# Variants of an antibody Fv against Immunity protein 32

Target, bacterial Immunity protein 32: MILTVELEKAEHPGVALCFDREGLDLLIAKLETLRNRPDHMHLMTPSWAGDALNEEKEGGERYEIVKSLRLVRVP

Starting Fv, numbered sequentially along each chain: VH: QVQLVQSGAEVKKPGASVKVSCKGSGYTFTRFFIHWVRQAPGQRLEWIGEILPIDADTKYNQKFKGRVTLTVDISASTAYMELSSLRSEDTAVYYCARDGYGIPADIWGQGTLVTVSS VL: DVVMTQSPLSLPVTPGEPASISCRSSQSLQFSEDENFLNWYLQKPGQSPQLLIYGASNRASGVPDRFSGSGSGTDFTLKISRVEAEDVGVYYCMQGLKIPFTFGQGTKVEIK

Predicted starting complex, target first:
């Protein structure tokens, strides 16, 4: 399973979400639960005691791993 | 047709454990929480916990923490609730229920009677 | 825990007449102006609960339009415009905002 959050090293940085089919299904499932009620979901790499995000980046040298993603539904 | 089918009634002695199954069909089993709820005779419904099958993300009512374990078998589209150290107060009908798309706890299993008696 | 309080707890009705059930929560169930995480269930005799209303006012699929829900924040109401014999059972409100999710005591609706 591949699911990463990666920050572009640039003057105007962007964020990339990278996933294979299994990672996509996980992300969709997490987002669908927020449709039914508000919650604060925290997806993390193993170095942050998580198992939802991978530690190894999919992007080239222009990218670096982000170790934590929060999914928060606001009012 | 979306359906949740539970395992049959159980009679247990105090101190034993019980494992109730809940098989989902007619929908993408992995995508939505399965909730567990019980109803003791003459009492209100009581939420036990929930599990998201895709990654087994689980939340428990703290009242049951340490005695209840929620698990899933994705290949069998089946959720399980195991309750240990049974007491007579645990005599109840145990239900599973799933969330739907934007609709909470919209489909319920038929219930499983667990009787704890000495 | 959010405490859910229903009234009345027993509601004998005559078929064809309206019925009204109140539910109050110890904390606000309002997440936004339009979202209140309050559900209504009916448990008919010998059956599992079935969803009637979600989000305070939305009828679940297949629920007759004689059922309606209203309210916000901490005060909610379920109304049945004309009670039918098939409507007998125990009605529960449930809050779905804060874990642990909690139910009211139930309101037993029966034909008198």

All structures were modelled, and every statement about binding is a prediction drawn from those models rather than a measurement.

## The heavy chain along the target helix

The first mutant carried VH Arg31Trp + Phe33His in CDR-H1. VH Arg31 had grazed target Ile28, Ala29 and Glu32, while VH Phe33 lay against target Thr33. With both mutations in place, predicted binding was far weaker than for the starting design, which remained the current lead. No reliable pose emerged, so the contacts offered no explanation.

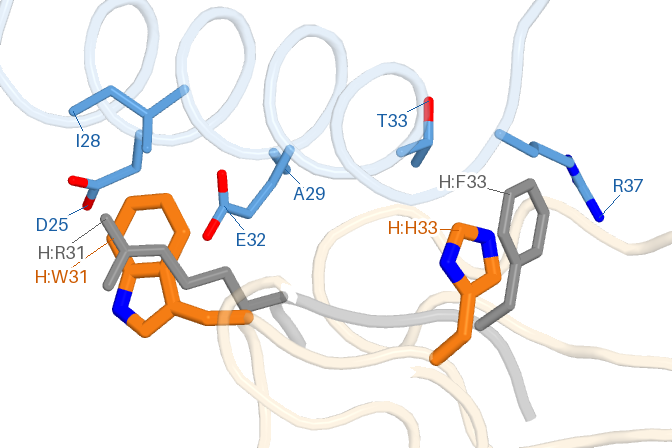
VH Arg31Trp + Phe33His near target Ile28, Ala29, Glu32 and Thr33, with old side chains gray, new ones orange and target residues blue. Only one of the repeated predictions is pictured each time, with dashes for its possible hydrogen bonds; a bond that most other predictions lack is treated as absent in the text.

VH Phe33Leu + Asp57Ala replaced the ring on target Thr33 and a CDR-H2 carboxylate paired with target Lys30. Modelled engagement with the target intensified, and this mutant became the current lead. VH Leu33 still met Thr33, while VH Ala57 gave up the salt bridge. Elsewhere, VH Leu52 gained packing against target Ala29 and VH Asp99 a hydrogen bond to target Asn36. The loops may have settled more closely onto the helix, though neither mutation could be credited alone.

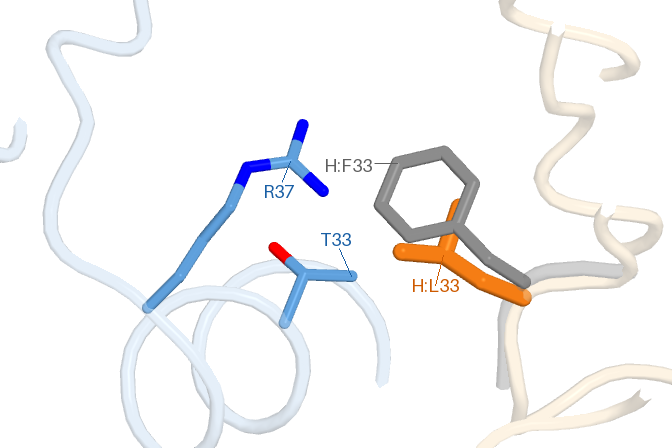
VH Phe33Leu beside target Thr33 and Arg37.

VH Phe32Tyr + Leu33Glu altered a ring that brushed target Glu32 and the leucine on target Thr33. By the model's reckoning, this was a weaker binder than the current lead. VH Tyr32 packed against Glu32, and VH Glu33 kept Thr33 while pairing with target Arg37, but VH Ile103 lost its backbone hydrogen bond to target Asn36. Partly burying a carboxylate may have cost more than the salt bridge returned.

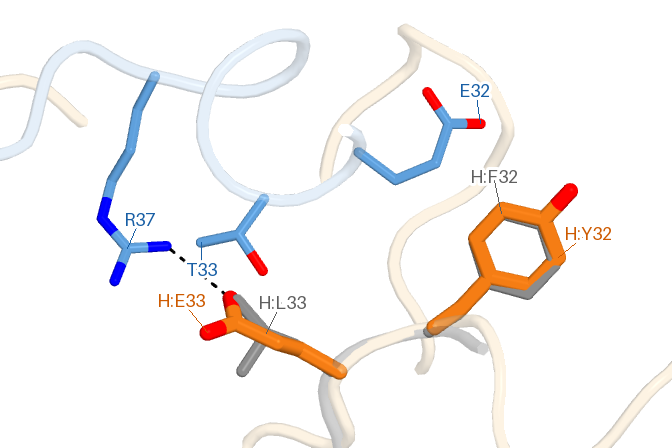
VH Phe32Tyr + Leu33Glu with target Glu32, Thr33 and Arg37.

VH Leu52Ser + VL Phe37Asp exchanged a leucine spanning target Ala29, Lys30 and Thr33, and a ring resting on target Arg37 and Pro38. Against the target, the pair made for a far worse predicted binder than the current lead. The complex could not be placed with confidence. Short polar side chains plausibly left both patches without their nonpolar cover.

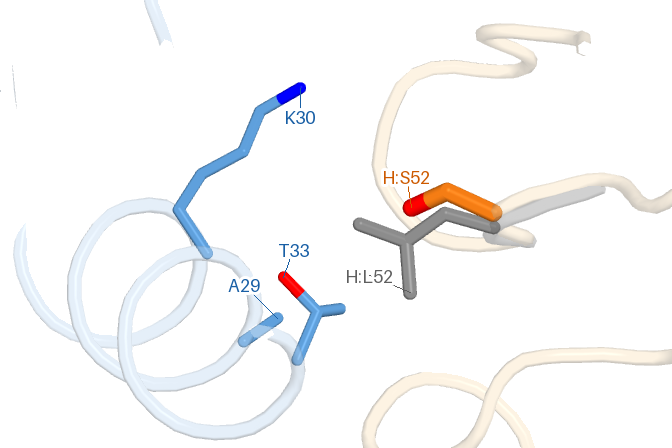
VH Leu52Ser, overlaid on the earlier design's pose, with target Ala29, Lys30 and Thr33.

## The helix and its neighbouring loops

VH Ile103Val shortened a CDR-H3 residue that made a backbone hydrogen bond to target Asn36. With valine, the modelled Fv appeared to bind about as tightly as the current lead, which was kept. VH Val103 only skimmed Asn36, suggesting that neither the extra methylene nor that particular bond was essential.

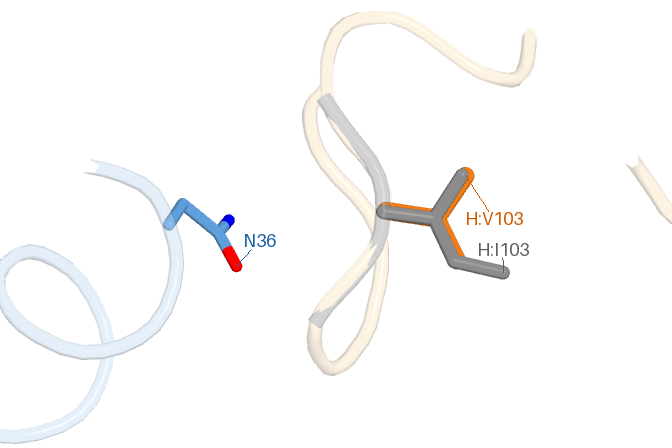
VH Ile103Val next to target Asn36.

VL Phe31Leu changed the CDR-L1 ring that contacted target Pro38, Arg73, Val74 and Pro75. After this mutation, the Fv was predicted to hold the target more loosely than the current lead did. VL Leu31 reached only the two prolines, and VL Ser32 lost its packing against Pro75. The broad aromatic face was probably needed to span both target loop segments.

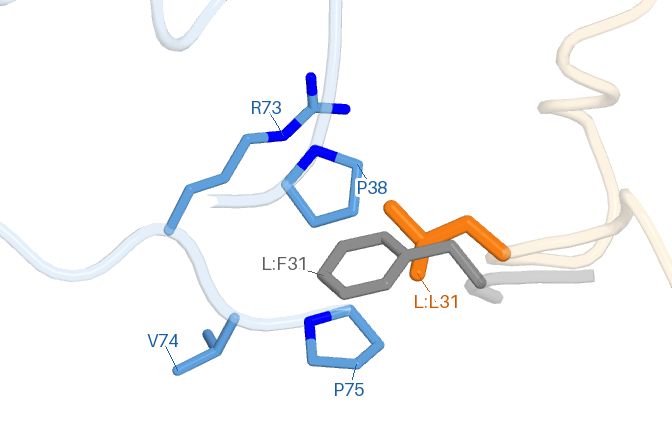
VL Phe31Leu among target Pro38, Arg73, Val74 and Pro75.

VH Gly102Tyr added a side chain where glycine had made a backbone hydrogen bond to target Asn36. With tyrosine in place, computed binding was weaker than for the current lead. The bond survived and the ring packed against target Arg35, so the contacts did not explain the decline. CDR-H3 may have depended on glycine's small size or backbone freedom.

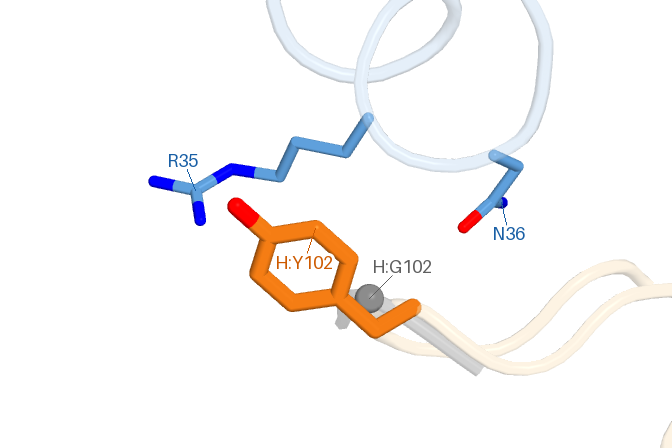
VH Gly102Tyr with target Arg35 and Asn36.

VH Leu52Pro replaced the CDR-H2 side chain lying across target Ala29, Lys30 and Thr33. Predicted engagement faded sharply relative to the current lead, and no dependable pose was obtained. Proline has less reach than leucine and restricts the backbone, so it may have both removed packing and distorted the loop.

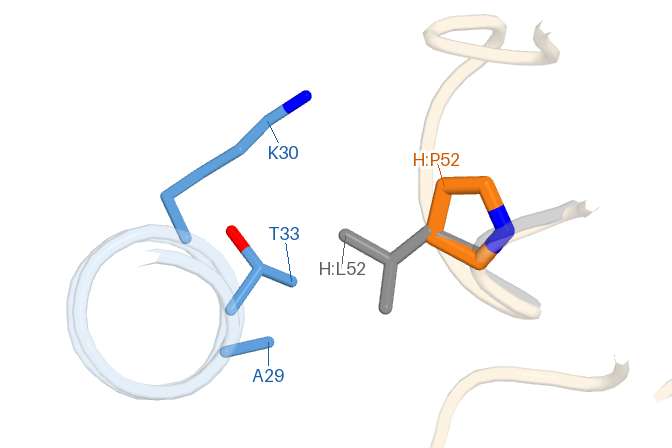
VH Leu52Pro, overlaid on the earlier design's pose, with target Ala29, Lys30 and Thr33.

VH Thr30Ser + Gly102Leu changed a CDR-H1 threonine at the fringe of target Ala29 and the glycine bonded to target Asn36. The model judged this mutant a far weaker binder than the current lead and gave no trustworthy pose. Bulk at VH position 102 was the likelier cause, given the tyrosine result, although the serine was not tested separately.

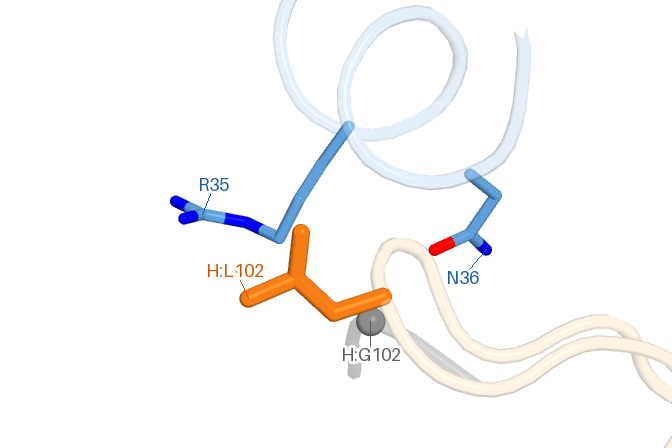
VH Gly102Leu, overlaid on the earlier design's pose, with target Arg35 and Asn36.

## CDR-L3 and CDR-H3 around target Arg35, Asn36 and Arg37

VL Ile99Ala trimmed a CDR-L3 residue that lightly touched target Arg37. Against the target, this made for an essentially unchanged binder in the prediction, and the current lead was retained. VL Ala99 had no consistent target contact, suggesting that the isoleucine had contributed little.

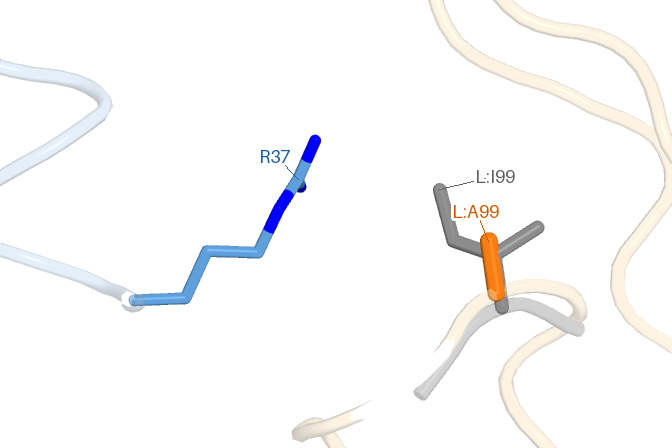
VL Ile99Ala near target Arg37.

VL Gly96Tyr + Ile99Leu altered two residues that each just reached target Arg37. With the pair, the modelled Fv appeared to bind more tightly, and it became the current lead. VL Leu99 packed against Arg37, VL Tyr96 grazed target Asn36 and Arg37, and VH Pro104 gained packing against Asn36. Leucine's different branching may have suited the arginine's aliphatic stem, but this mutant did not separate the two mutations.

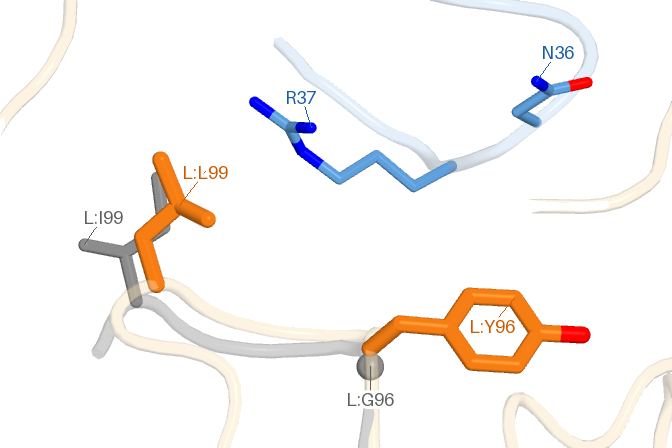
VL Gly96Tyr + Ile99Leu with target Asn36 and Arg37.

VL Phe31Leu + Leu99Phe replaced the ring over target Pro38, Arg73, Val74 and Pro75, and the leucine on target Arg37. After these mutations, the Fv was expected to hold on far more loosely than the current lead. VL Phe99 still met Arg37, but VL Leu31 kept only the prolines. Also lost were the packing of VL Ser32 against target Pro75 and of VH Leu52 against target Thr33, and the VH Tyr101 hydrogen bond to target Arg35. The new ring may have shifted the Fv, compounding the loss at VL position 31.

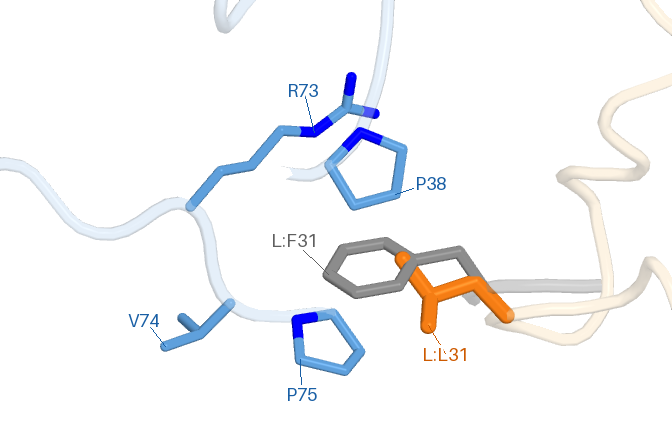
VL Phe31Leu beside target Pro38, Arg73, Val74 and Pro75.

VH Pro104Ser changed the CDR-H3 proline resting against target Asn36. With serine in place, predicted binding was stronger than for the current lead, and the mutation was carried forward. VH Ser104 only brushed Asn36, so direct contacts did not account for the gain. A less constrained loop may have presented its backbone to the asparagine more favorably.

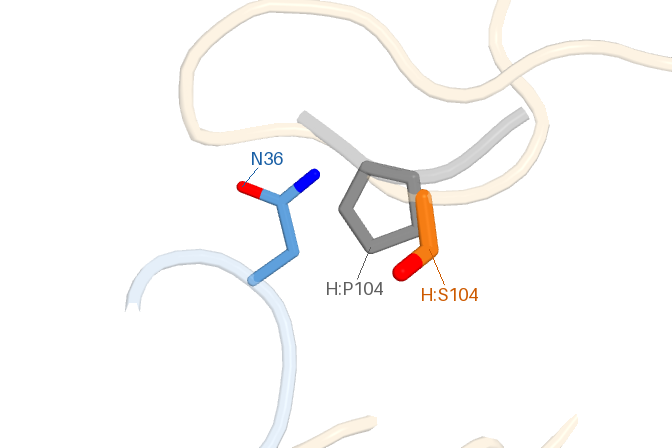
VH Pro104Ser next to target Asn36.

VL Tyr96Gly removed the ring that skimmed target Asn36 and Arg37. Modelled engagement remained about steady, and the current lead kept its tyrosine. Glycine made similarly light contacts, although VH Phe32 no longer packed against target Glu32. The ring seemed dispensable in this background, which pointed to VL Leu99 as the likelier source of the earlier paired gain.

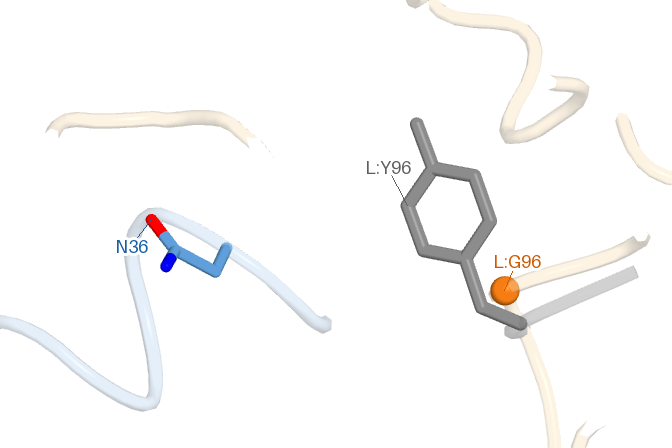
VL Tyr96Gly near target Asn36.

VL Tyr96Trp + Phe101Asp changed that same tyrosine and a CDR-L3 ring lying against target Arg37. By the model's reckoning, the mutant was a far weaker binder than the current lead. VL Trp96 packed against target Asn36 and made a backbone hydrogen bond to Arg37, with which VL Asp101 formed a salt bridge. However, VH Phe32 lost target Glu32, and VH Tyr101 lost target Arg35. Charge pairing may have been a poor substitute for aromatic cover, or the tryptophan may have displaced the heavy-chain loops.

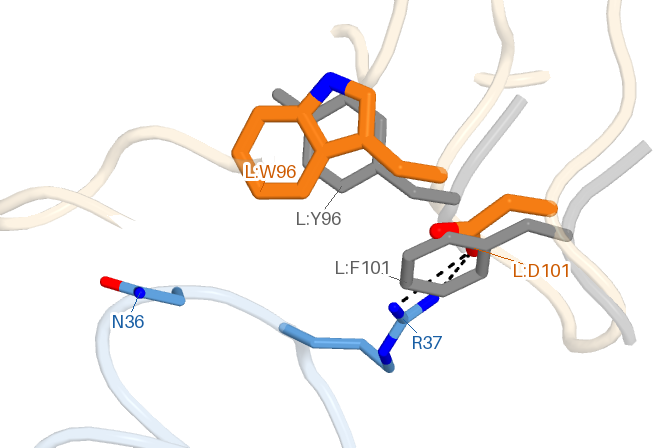
VL Tyr96Trp + Phe101Asp with target Asn36 and Arg37.

VH Tyr101Pro replaced a CDR-H3 ring that packed against target Glu32 and Arg35 and hydrogen-bonded to the latter. Against the target, proline made for a better predicted binder, and the mutant became the current lead. VH Pro101 made only glancing contact with target Glu32, Arg35 and Asn36, so the contacts left the gain unexplained. It may have held the flanking glycines in a shape suited to bonding with Asn36.

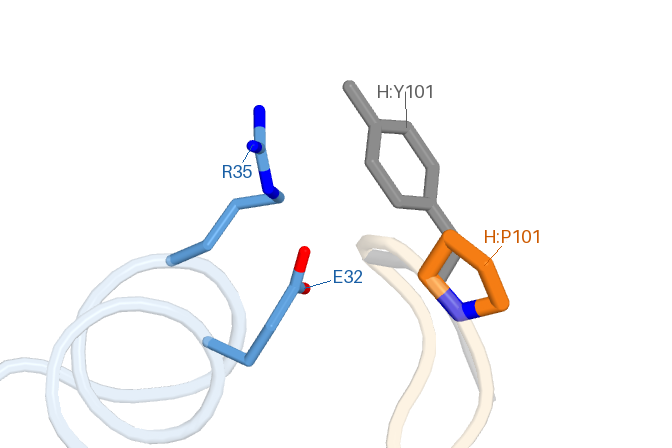
VH Tyr101Pro with target Glu32 and Arg35.

## The interface as a whole

The best design overall carried VH Phe33Leu + Asp57Ala + Tyr101Pro + Pro104Ser and VL Gly96Tyr + Ile99Leu. Its interface was modelled with confidence, and its predicted binding was far better than that of the starting Fv.

Final Fv: VH: QVQLVQSGAEVKKPGASVKVSCKGSGYTFTRFLIHWVRQAPGQRLEWIGEILPIDAATKYNQKFKGRVTLTVDISASTAYMELSSLRSEDTAVYYCARDGPGISADIWGQGTLVTVSS VL: DVVMTQSPLSLPVTPGEPASISCRSSQSLQFSEDENFLNWYLQKPGQSPQLLIYGASNRASGVPDRFSGSGSGTDFTLKISRVEAEDVGVYYCMQYLKLPFTFGQGTKVEIK

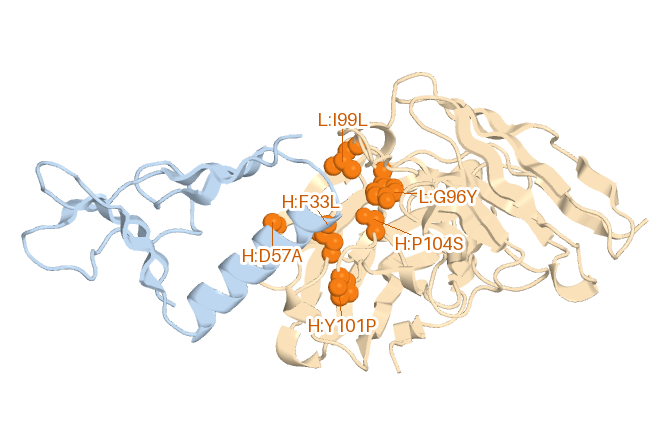
The final complex, with the target pale blue, the Fv pale orange and side chains that differ from the start as orange spheres.

Along the target helix, the predictions favored aliphatic packing from VH Leu33, Leu52 and Ile54, with VH Asp55 pairing with target Lys30. Target Asn36 was held by a hydrogen bond from VH Asp99 and backbone bonds involving VH Gly100, Gly102 and Ile103. Loop shape seemed to matter there, with proline preferred at VH 101, glycine at VH 102 and serine at VH 104.

On the target loops, the predictions favored an aromatic ring at VL 31 spanning target Pro38 and Arg73 to Pro75, and nonpolar cover for target Arg37 from VL Phe37, Leu99 and Phe101. Salt bridges joined VH Glu50, VH Lys59 and VL Glu35 to target Arg37, Asp39 and Arg73, respectively, although these positions were never varied.

The models argued against shrinking VH Leu52 or VL Phe31 and against enlarging VH Gly102. Every mutant that traded a nonpolar residue near target Arg37 for an acid was also predicted to bind worse, even when a salt bridge formed, though each carried a second mutation.